# A minibinder against a Bacillaceae monooxygenase family protein

A tryptophan sat on one of the target's helices, with a lysine next to it and a phenylalanine nearby, and an 83-residue minibinder lay across all three. The target was an antibiotic biosynthesis monooxygenase family protein from Bacillaceae, possibly a single domain of it. Every structure here was modeled, and every effect on binding is a prediction, not a measurement.

The target sequence: MYTYITSGTYYFLKQVMEKNPNEKILMMQNAETSQIWHETKGSTVFQSPRKYEVILAVGPLENKGFAAVNHIPVREEGRPVFEYNFTESMKKAESFPGFKAIRVLRPLTNDSYIVMTIWQNEDAYHVWKKSPAFADAHKNVSALESVKSHSVFSGPSYVKLFVLGDEELDDSK

The starting binder: GLSAEEAFIFLLIMGFSYAEAILIMEIIEESGDLSEDQEEFLEDFLESLSDEDQEEVNEQLFEAAERGEDTIEVLLEVARARQ

A model of the two together, with the target as the first chain:
């Protein structure tokens, strides 16, 4: 299973979606950019996509809601450690109110891992981030060992937030 | 339970930024290095960041960690300088 990602103007991307109604294509938008994601076992309909392998998929991709997209630069030597760890942690996310889906994407080029979570809405995402449920589940965690994290990561991660849907966002907000 | 590394990776997967994950891990450790007022200050600071400022802060923390510096003290310094 692969995910292909391309960016462009809203109108160009919407035309690509409309020309390919039988393909699983997700549109996401924020104030800075519009992009479409194509999930398929085969080749993409996109001309110059970024290319990823789907290594974890939970929940359906619906073209609505709120997405948090984390870009995680992982050292090549750290990939096995990084990929081993999300198997243990994923069950807790599925039960959290307003959670809809997750995708973990392995880059097919020299690029960052991408983790997308989809929430019912932005409020559900923020409630999750402020929830004590994670802290309670990890009370026995030893001191933070950022040195060990650096053996896995080649740089800092960063999160970008999007609204899902194929209707154009209003610039006035 | 999870190791510190497992917990940190989980936070990143679940949509916390690098700096947010560092702050949460410090709070969970109950080290006593941060007062409740400092925790609230840092939480509010991180929530206020634009995408560009988030990237700058995350890079500063990553570089500090590579130098073996105390990332929470660096975060406090960065937050105070940007007030």
């Amino acid at each position: 299973m692969y995910t292909y990602i391309t960016s462009g103007t809203y109108y160009f991307l919407k035309q690509v979606m409309e020309k390919n109604p039988n393909e699983k294509i997700l549109m996401m938008q924020n104030a800075e950019t519009s992009q479409i994601w194509h999930e398929t076992k085969g080749s993409t309909v996109f001309q110059s996509p970024r290319k990823y392998e789907v290594i974890l998929a939970v929940g359906p991709l619906e073209n609505k809601g709120f997405a948090a997209v984390n870009h995680i630069p992982v050292r090549e030597e750290g990939r096995p450690v990084f990929e081993y760890n999300f198997t243990e942690s994923m069950k807790k996310a599925e039960s959290f109110p307003g959670f809809k889906a997750i995708r973990v994407l392995r880059p097919l080029t020299n690029d960052s891992y991408i983790v997308m979570t989809i929430w019912q809405n932005e409020d559900a995402y923020h409630v999750w981030k402020k929830s004590p449920a994670f802290a309670d589940a990890h009370k026995n965690v030893s001191a933070l060992e950022s040195v060990k994290s650096h053996s896995v990561f080649s740089g800092p991660s960063y999160v970008k937030l999007f609204v899902l849907g194929d209707e154009e966002l209003d610039d006035s907000k | 339970g999870l190791s510190a590394e497992e917990a940190f990776i989980f936070l990143l997967i679940m949509g916390f930024s690098y700096a947010e994950a560092i702050l949460i891990m410090e709070i969970i450790e109950e080290s006593g290095d941060l007062s409740e007022d400092q925790e609230e200050f840092l939480e509010d600071f991180l929530e206020s960041l634009s995408d560009e400022d988030q990237e700058e802060v995350n890079e500063q923390l990553f570089e500090a960690a590579e130098r073996g510096e105390d990332t929470i003290e660096v975060l406090l310094e960065v937050a105070r300088a940007r007030q």

That tryptophan was the target's W128. The binder's first helix ran between it and the target's F82, while its fourth helix lay along the target's loop from H150 to S157. Each mutant was made from the best design so far, which we will call the template, and compared with it. Substitution positions always refer to the binder.

## The fourth helix and the tryptophan patch

We begin with E to D at position 55, where the glutamate had rested against the target's Y158. Predicted binding was about the same, and the template stayed. The shorter aspartate formed a salt bridge with the target's K160 instead, apparently an even trade.

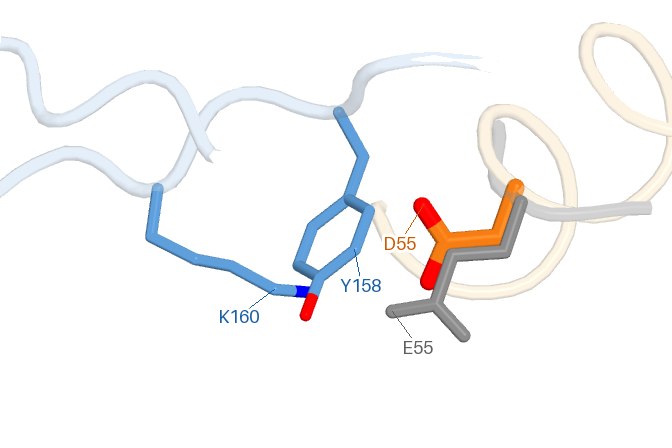
E to D at position 55 beside the target's Y158 and K160, with the old side chain gray, the new one orange and the target's residues blue. Each close-up shows one of several predicted models, with close polar atoms joined by dashes; the text follows the consensus of the predictions, so the two can differ.

Three substitutions came together next: F to Q at position 10, M to Y at 14 and F to W at 62. F10 had touched the target's S89, W128 and F134; M14 its A93, W119 and W128; and F62 its F153 through P156. This mutant was predicted to improve binding and became the template. Q10 only grazed the target, Y14 lay against S89, K92, W128 and F134, and W62 extended its reach to H150. The new aromatic rings may have covered their patches better, but this mutant alone could not assign the credit.

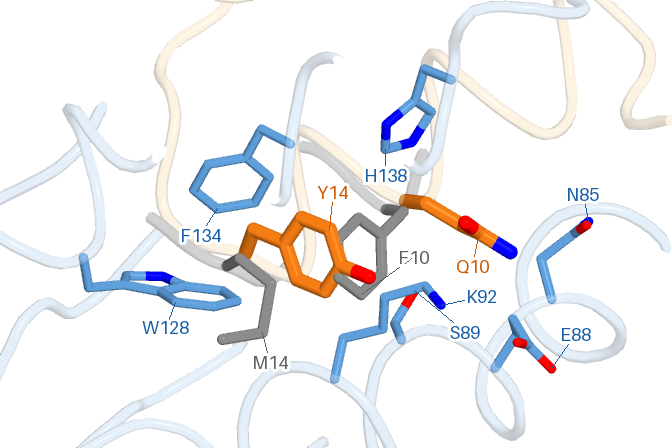
M to Y at position 14 and F to Q at 10, with the target's S89, K92, W128, F134 and H138.

Then came L to Y at position 11, M to K at 25 and W to F at 62. The old residues had respectively touched the target's H138, brushed V141, and covered H150 and F153 through P156. The combination was predicted to impair binding severely. K25 gained a salt bridge to the target's E145, but Y11 made only faint contact and F62 lost F153. The smaller ring was one plausible cause.

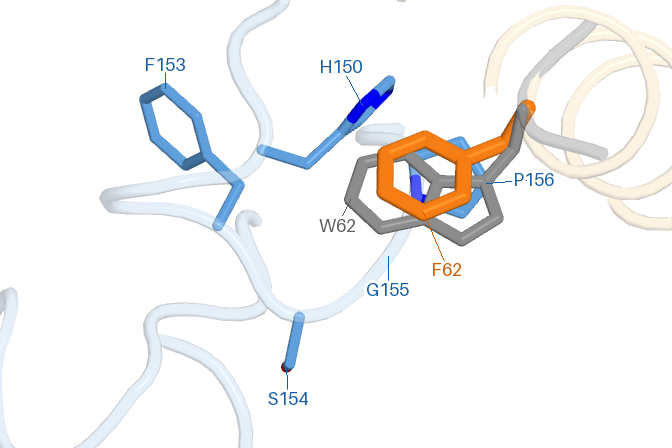
W to F at position 62, against the target's H150 and F153 through P156.

## The first two helices

At position 29, a glutamate touching the target's L144 was changed from E to I. The prediction hardly moved, so the template was kept. Isoleucine met both V141 and L144, a reasonable hydrophobic match, but this loop seemed to offer little reward for it.

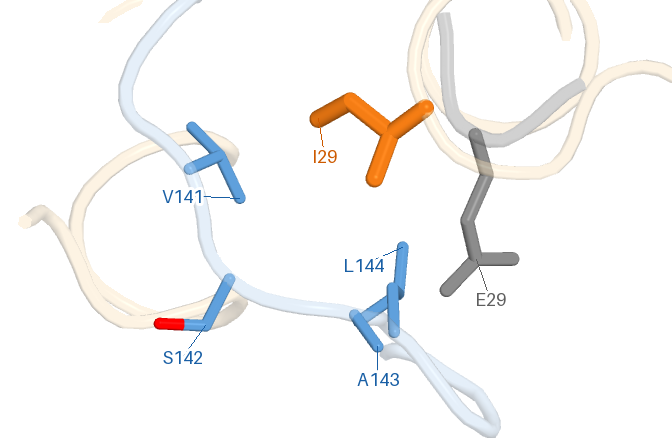
E to I at position 29, beside the target's V141 through L144.

Another mutant combined I to V at position 13, Y to Q at 14 and G to S at 15. I13 had packed against the target's F86, S89 and V115, Y14 against W128 and its surroundings, and the backbone of G15 had hydrogen-bonded to Y125. Predicted binding was badly impaired. The mutant could not be placed on the target with confidence, leaving no contacts to interpret. Lost packing or lost glycine flexibility could have contributed.

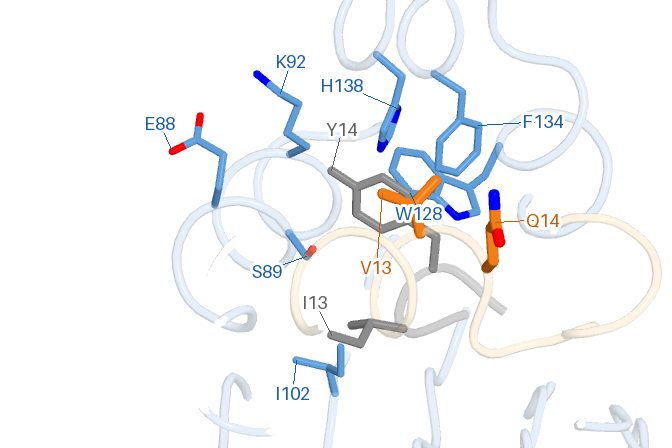
Y to Q at position 14 and I to V at 13, laid onto the template's pose near the target's S89, I102, W128 and F134.

Y to H at position 18 replaced a ring that lay on the target's P156, in a residue whose backbone hydrogen-bonded to S157. Binding was predicted to be essentially unchanged, and the tyrosine stayed. Histidine kept both interactions, which suggests that a smaller ring could do the same job.

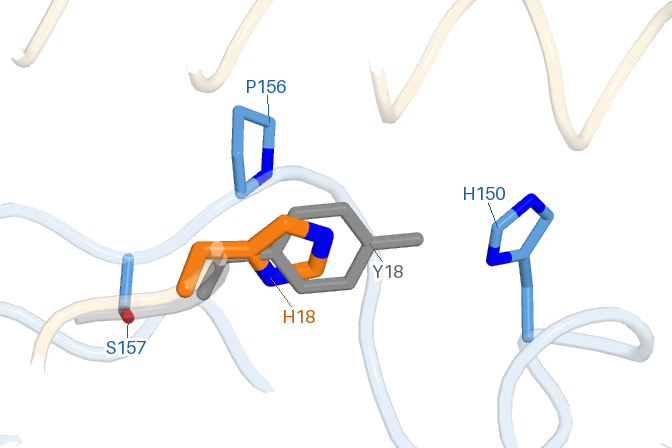
Y to H at position 18, with the target's H150, P156 and S157.

With E to Q at position 26, the old residue had no consistent partner on the target. This substitution was predicted to neither improve nor impair binding appreciably, and it was not carried forward. Glutamine reached the target's L144, again with no evident return from that loop.

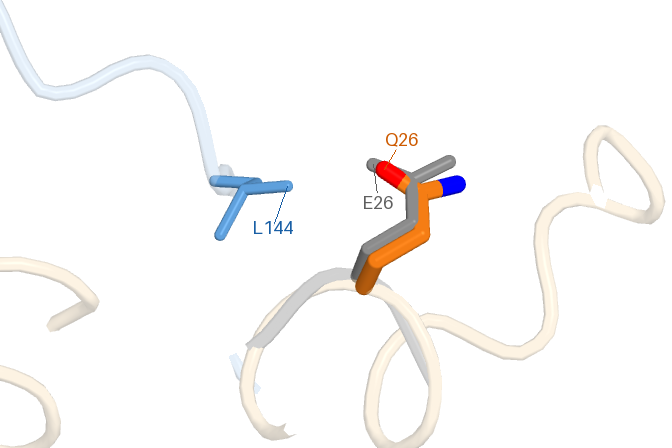
E to Q at position 26, next to the target's L144.

Y to D at position 14 removed the ring that touched the target's S89, K92, W128 and F134. It was predicted to impair binding. Aspartate kept the backbone hydrogen bond to W128, still touched both aromatic residues and hydrogen-bonded to S89, but it lost K92. A small charged group was probably a poorer partner for this aromatic patch.

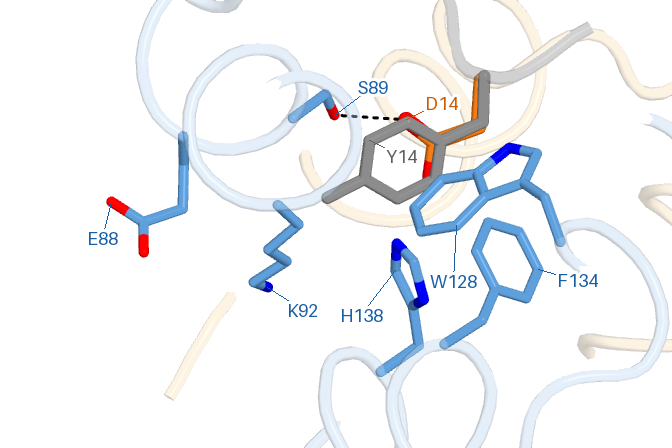
Y to D at position 14, among the target's S89, K92, W128 and F134.

We turn to A to Y at position 7, F to K at 16 and Y to F at 18. A7 had met the target's H138, F16 had packed on K129 with a backbone hydrogen bond to N70, and Y18 had lain on P156. Together they were predicted to impair binding sharply. Y7 shifted to the target's F134 and A137, K16 lost the bond to N70, and F18 kept the tyrosine's contacts. Placing a lysine beside the target's K129 may have been costly, though that was not tested alone.

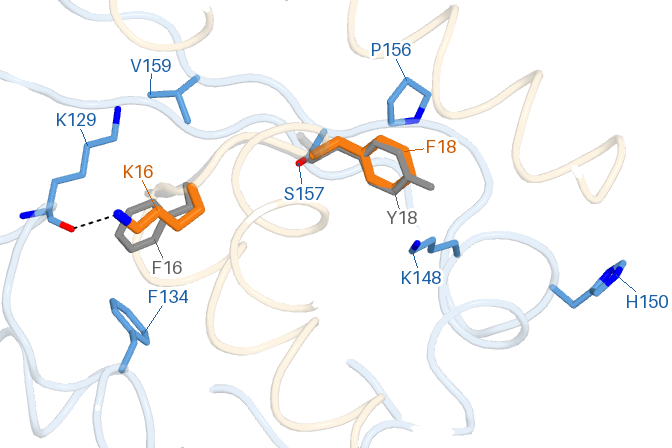
F to K at position 16 and Y to F at 18, with the target's K129, F134, P156 and S157.

## The first helix and its neighbors

Near the binder's N-terminus, E to F at position 5 replaced a glutamate that hydrogen-bonded to the target's S151. The mutant was predicted to improve binding, and it took over as the template. Phenylalanine packed against the target's N85, V152 and F153. Covering that largely nonpolar surface was likely worth more than the polar contact it displaced.

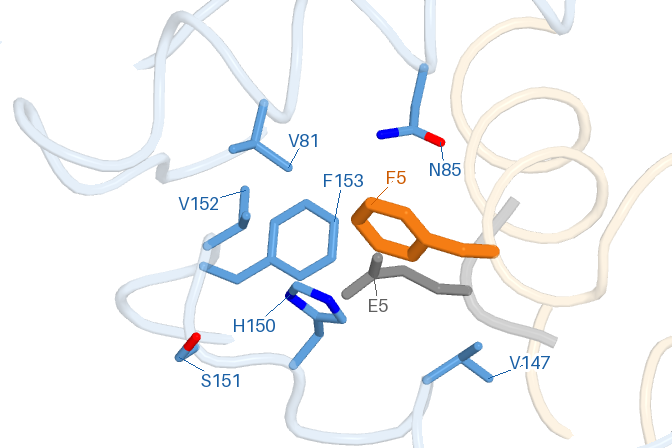
E to F at position 5, with the target's N85, S151, V152 and F153.

The following mutant carried Y to R at position 14, F to Q at 16 and I to M at 28. In this template Y14 packed on the target's W128 and hydrogen-bonded to the backbone of E94. F16 touched W128 and K129, and I28 touched A135, H138 and V141. The predicted result was a large impairment of binding. No reliable placement emerged, perhaps because both rings against W128 had gone at once.

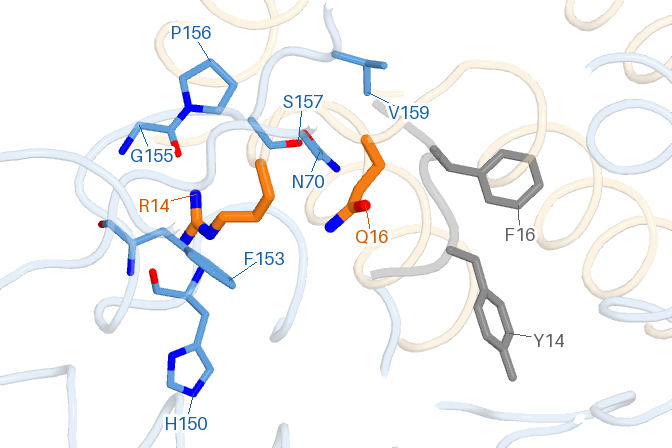
Y to R at position 14 and F to Q at 16, laid onto the template's pose, with the target's N70, F153, P156 and S157.

I to L at position 9 was paired with Y to F at 18 and M to E at 25. I9 had sat against the target's F82, N85 and F86, Y18 against P156 and S157, and M25 just within reach of V141. This set was predicted to impair binding greatly. L9 lost F86, while F18 added V147 and E25 hydrogen-bonded to H138 and the backbone of A143. The altered fit at position 9 may have mattered, but the contacts did not single out a cause.

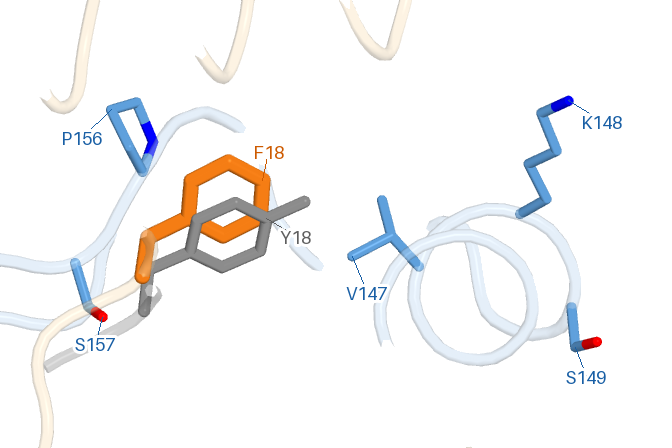
Y to F at position 18, with the target's V147, K148, P156 and S157.

A lone substitution, I to S at position 9, changed the same contact with the target's F82, N85 and F86. Binding was predicted to be heavily impaired. Serine barely reached F82, N85 and F153, and no longer met F86. The two helical phenylalanines apparently needed a substantial hydrophobic partner and, judging tentatively from the leucine mutant, one of the right shape.

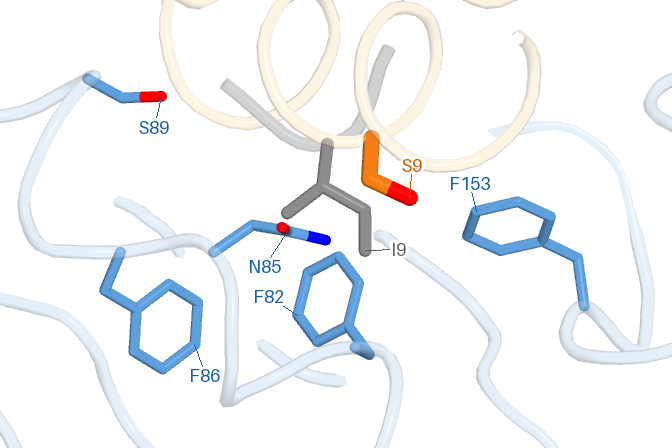
I to S at position 9, facing the target's F82, N85 and F86.

Y to M at position 14 restored the starting residue in place of the tyrosine that bridged the target's W128 and E94. The prediction was for strongly impaired binding. Methionine touched S89, W128 and F134 but could not make the hydrogen bond to E94. Tyrosine's ring and hydroxyl therefore seemed valuable, although the contacts did not explain why methionine cost more than aspartate had on the earlier template.

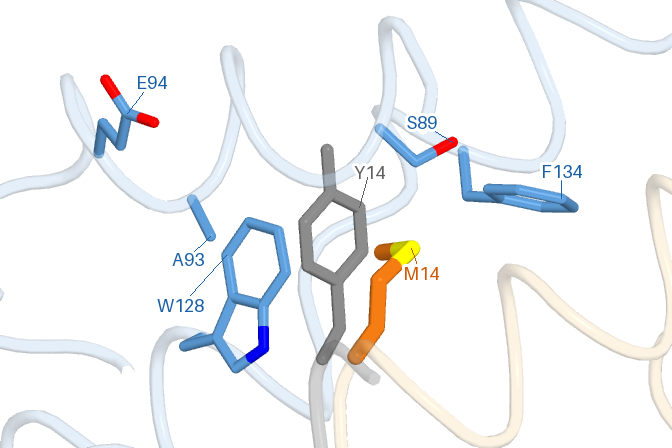
Y to M at position 14, with the target's S89, E94, W128 and F134.

## The third and fourth helices

Y to M at position 14 returned alongside E to D at 47 and N to D at 58. Y14 had held the target's W128 and E94, E47 had formed a salt bridge with K130, and N58 had packed on P156 and hydrogen-bonded to the backbone of S157. This mutant was predicted to impair binding by a wide margin. M14 again lost E94, D47 had no steady partner, and D58 lost its hydrogen bond. Since methionine alone had been so costly, the aspartates' share remained unknown.

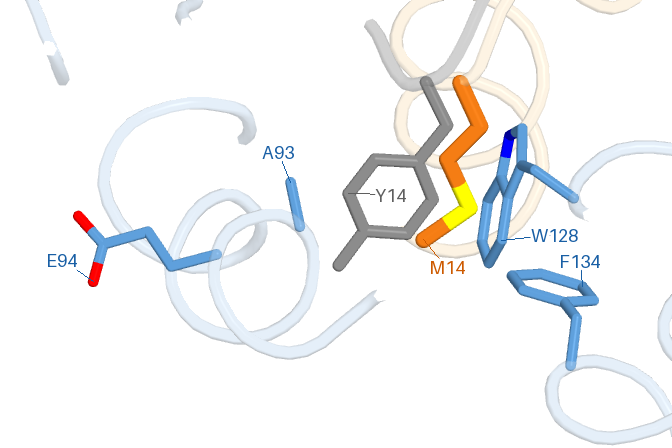
Y to M at position 14, with the target's A93, E94, W128 and F134.

E to Y at position 47 replaced the glutamate salt-bridged to the target's K130. Improved binding was predicted, making this the new template. Tyrosine packed against both K129 and K130 and hydrogen-bonded to the backbone of K129. Lysines have long nonpolar stems, and a ring lying on them may have offered more than an exposed charge pair.

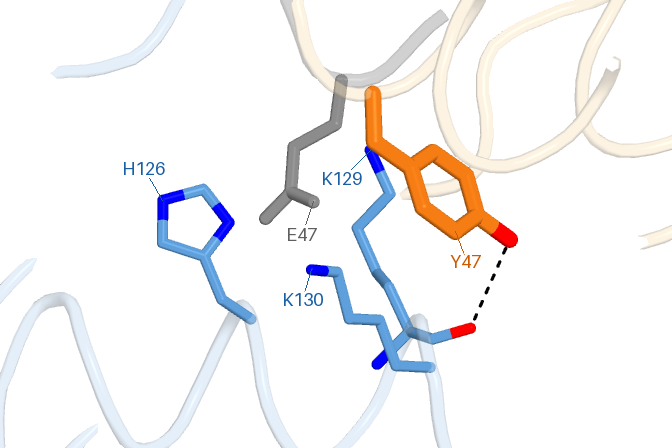
E to Y at position 47, beside the target's H126, K129 and K130.

W to F at position 62 was then made by itself, where tryptophan spanned the target's S149 and F153 through P156. It was predicted to impair binding markedly, and the tryptophan stayed. Phenylalanine kept F153 through P156 but lost S149. The broader indole probably filled this loop better, consistent with both earlier mutants at this position.

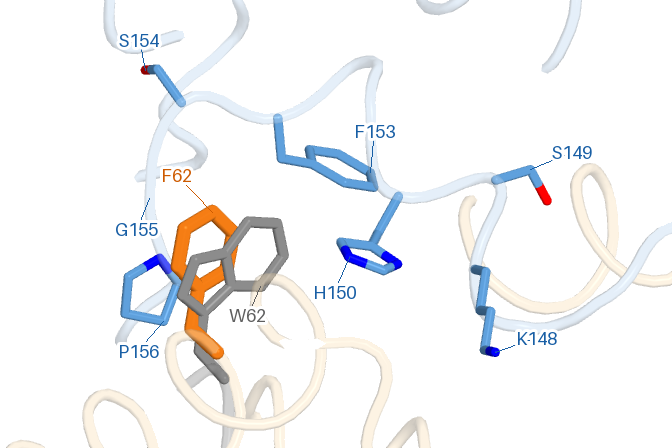
W to F at position 62, with the target's S149 and F153 through P156.

## The whole interface

The best design was the template carrying F5, Q10, Y14, Y47 and W62. It was predicted to bind far better than the starting binder, with a confidently modeled interface.

Its sequence: GLSAFEAFIQLLIYGFSYAEAILIMEIIEESGDLSEDQEEFLEDFLYSLSDEDQEEVNEQLWEAAERGEDTIEVLLEVARARQ

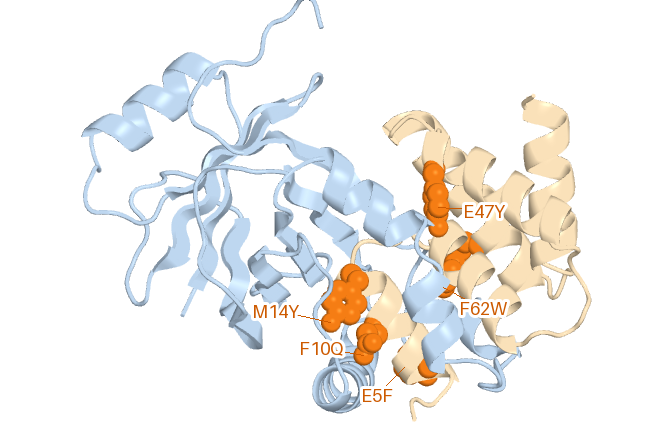
The final complex, with the target pale blue, the binder pale orange and the side chains that differ from the start as orange spheres.

So what did this target want? The predictions favored aromatic side chains at four binder positions: phenylalanine at 5 against the target's V152 and F153, tyrosine at 14 between W128 and E94, tyrosine at 47 on K129 and K130, and tryptophan at 62 along the loop through P156. They also favored isoleucine at 9 against the target's F82 and F86.

The binder's I13, G15, F16, I28 and N58 all contacted the target but were changed only in combinations, so keeping them was the cautious choice. The contribution of Q10 was likewise never isolated. Histidine at 18, glutamine at 26, isoleucine at 29 and aspartate at 55 were tolerated without predicted gain.

The predictions argued against a small polar residue at 9, a nonaromatic residue at 14 and a smaller ring at 62. Added salt bridges brought no evident benefit here; what the models favored was well-fitted hydrophobic packing, supported by hydrogen bonds to the target's backbone.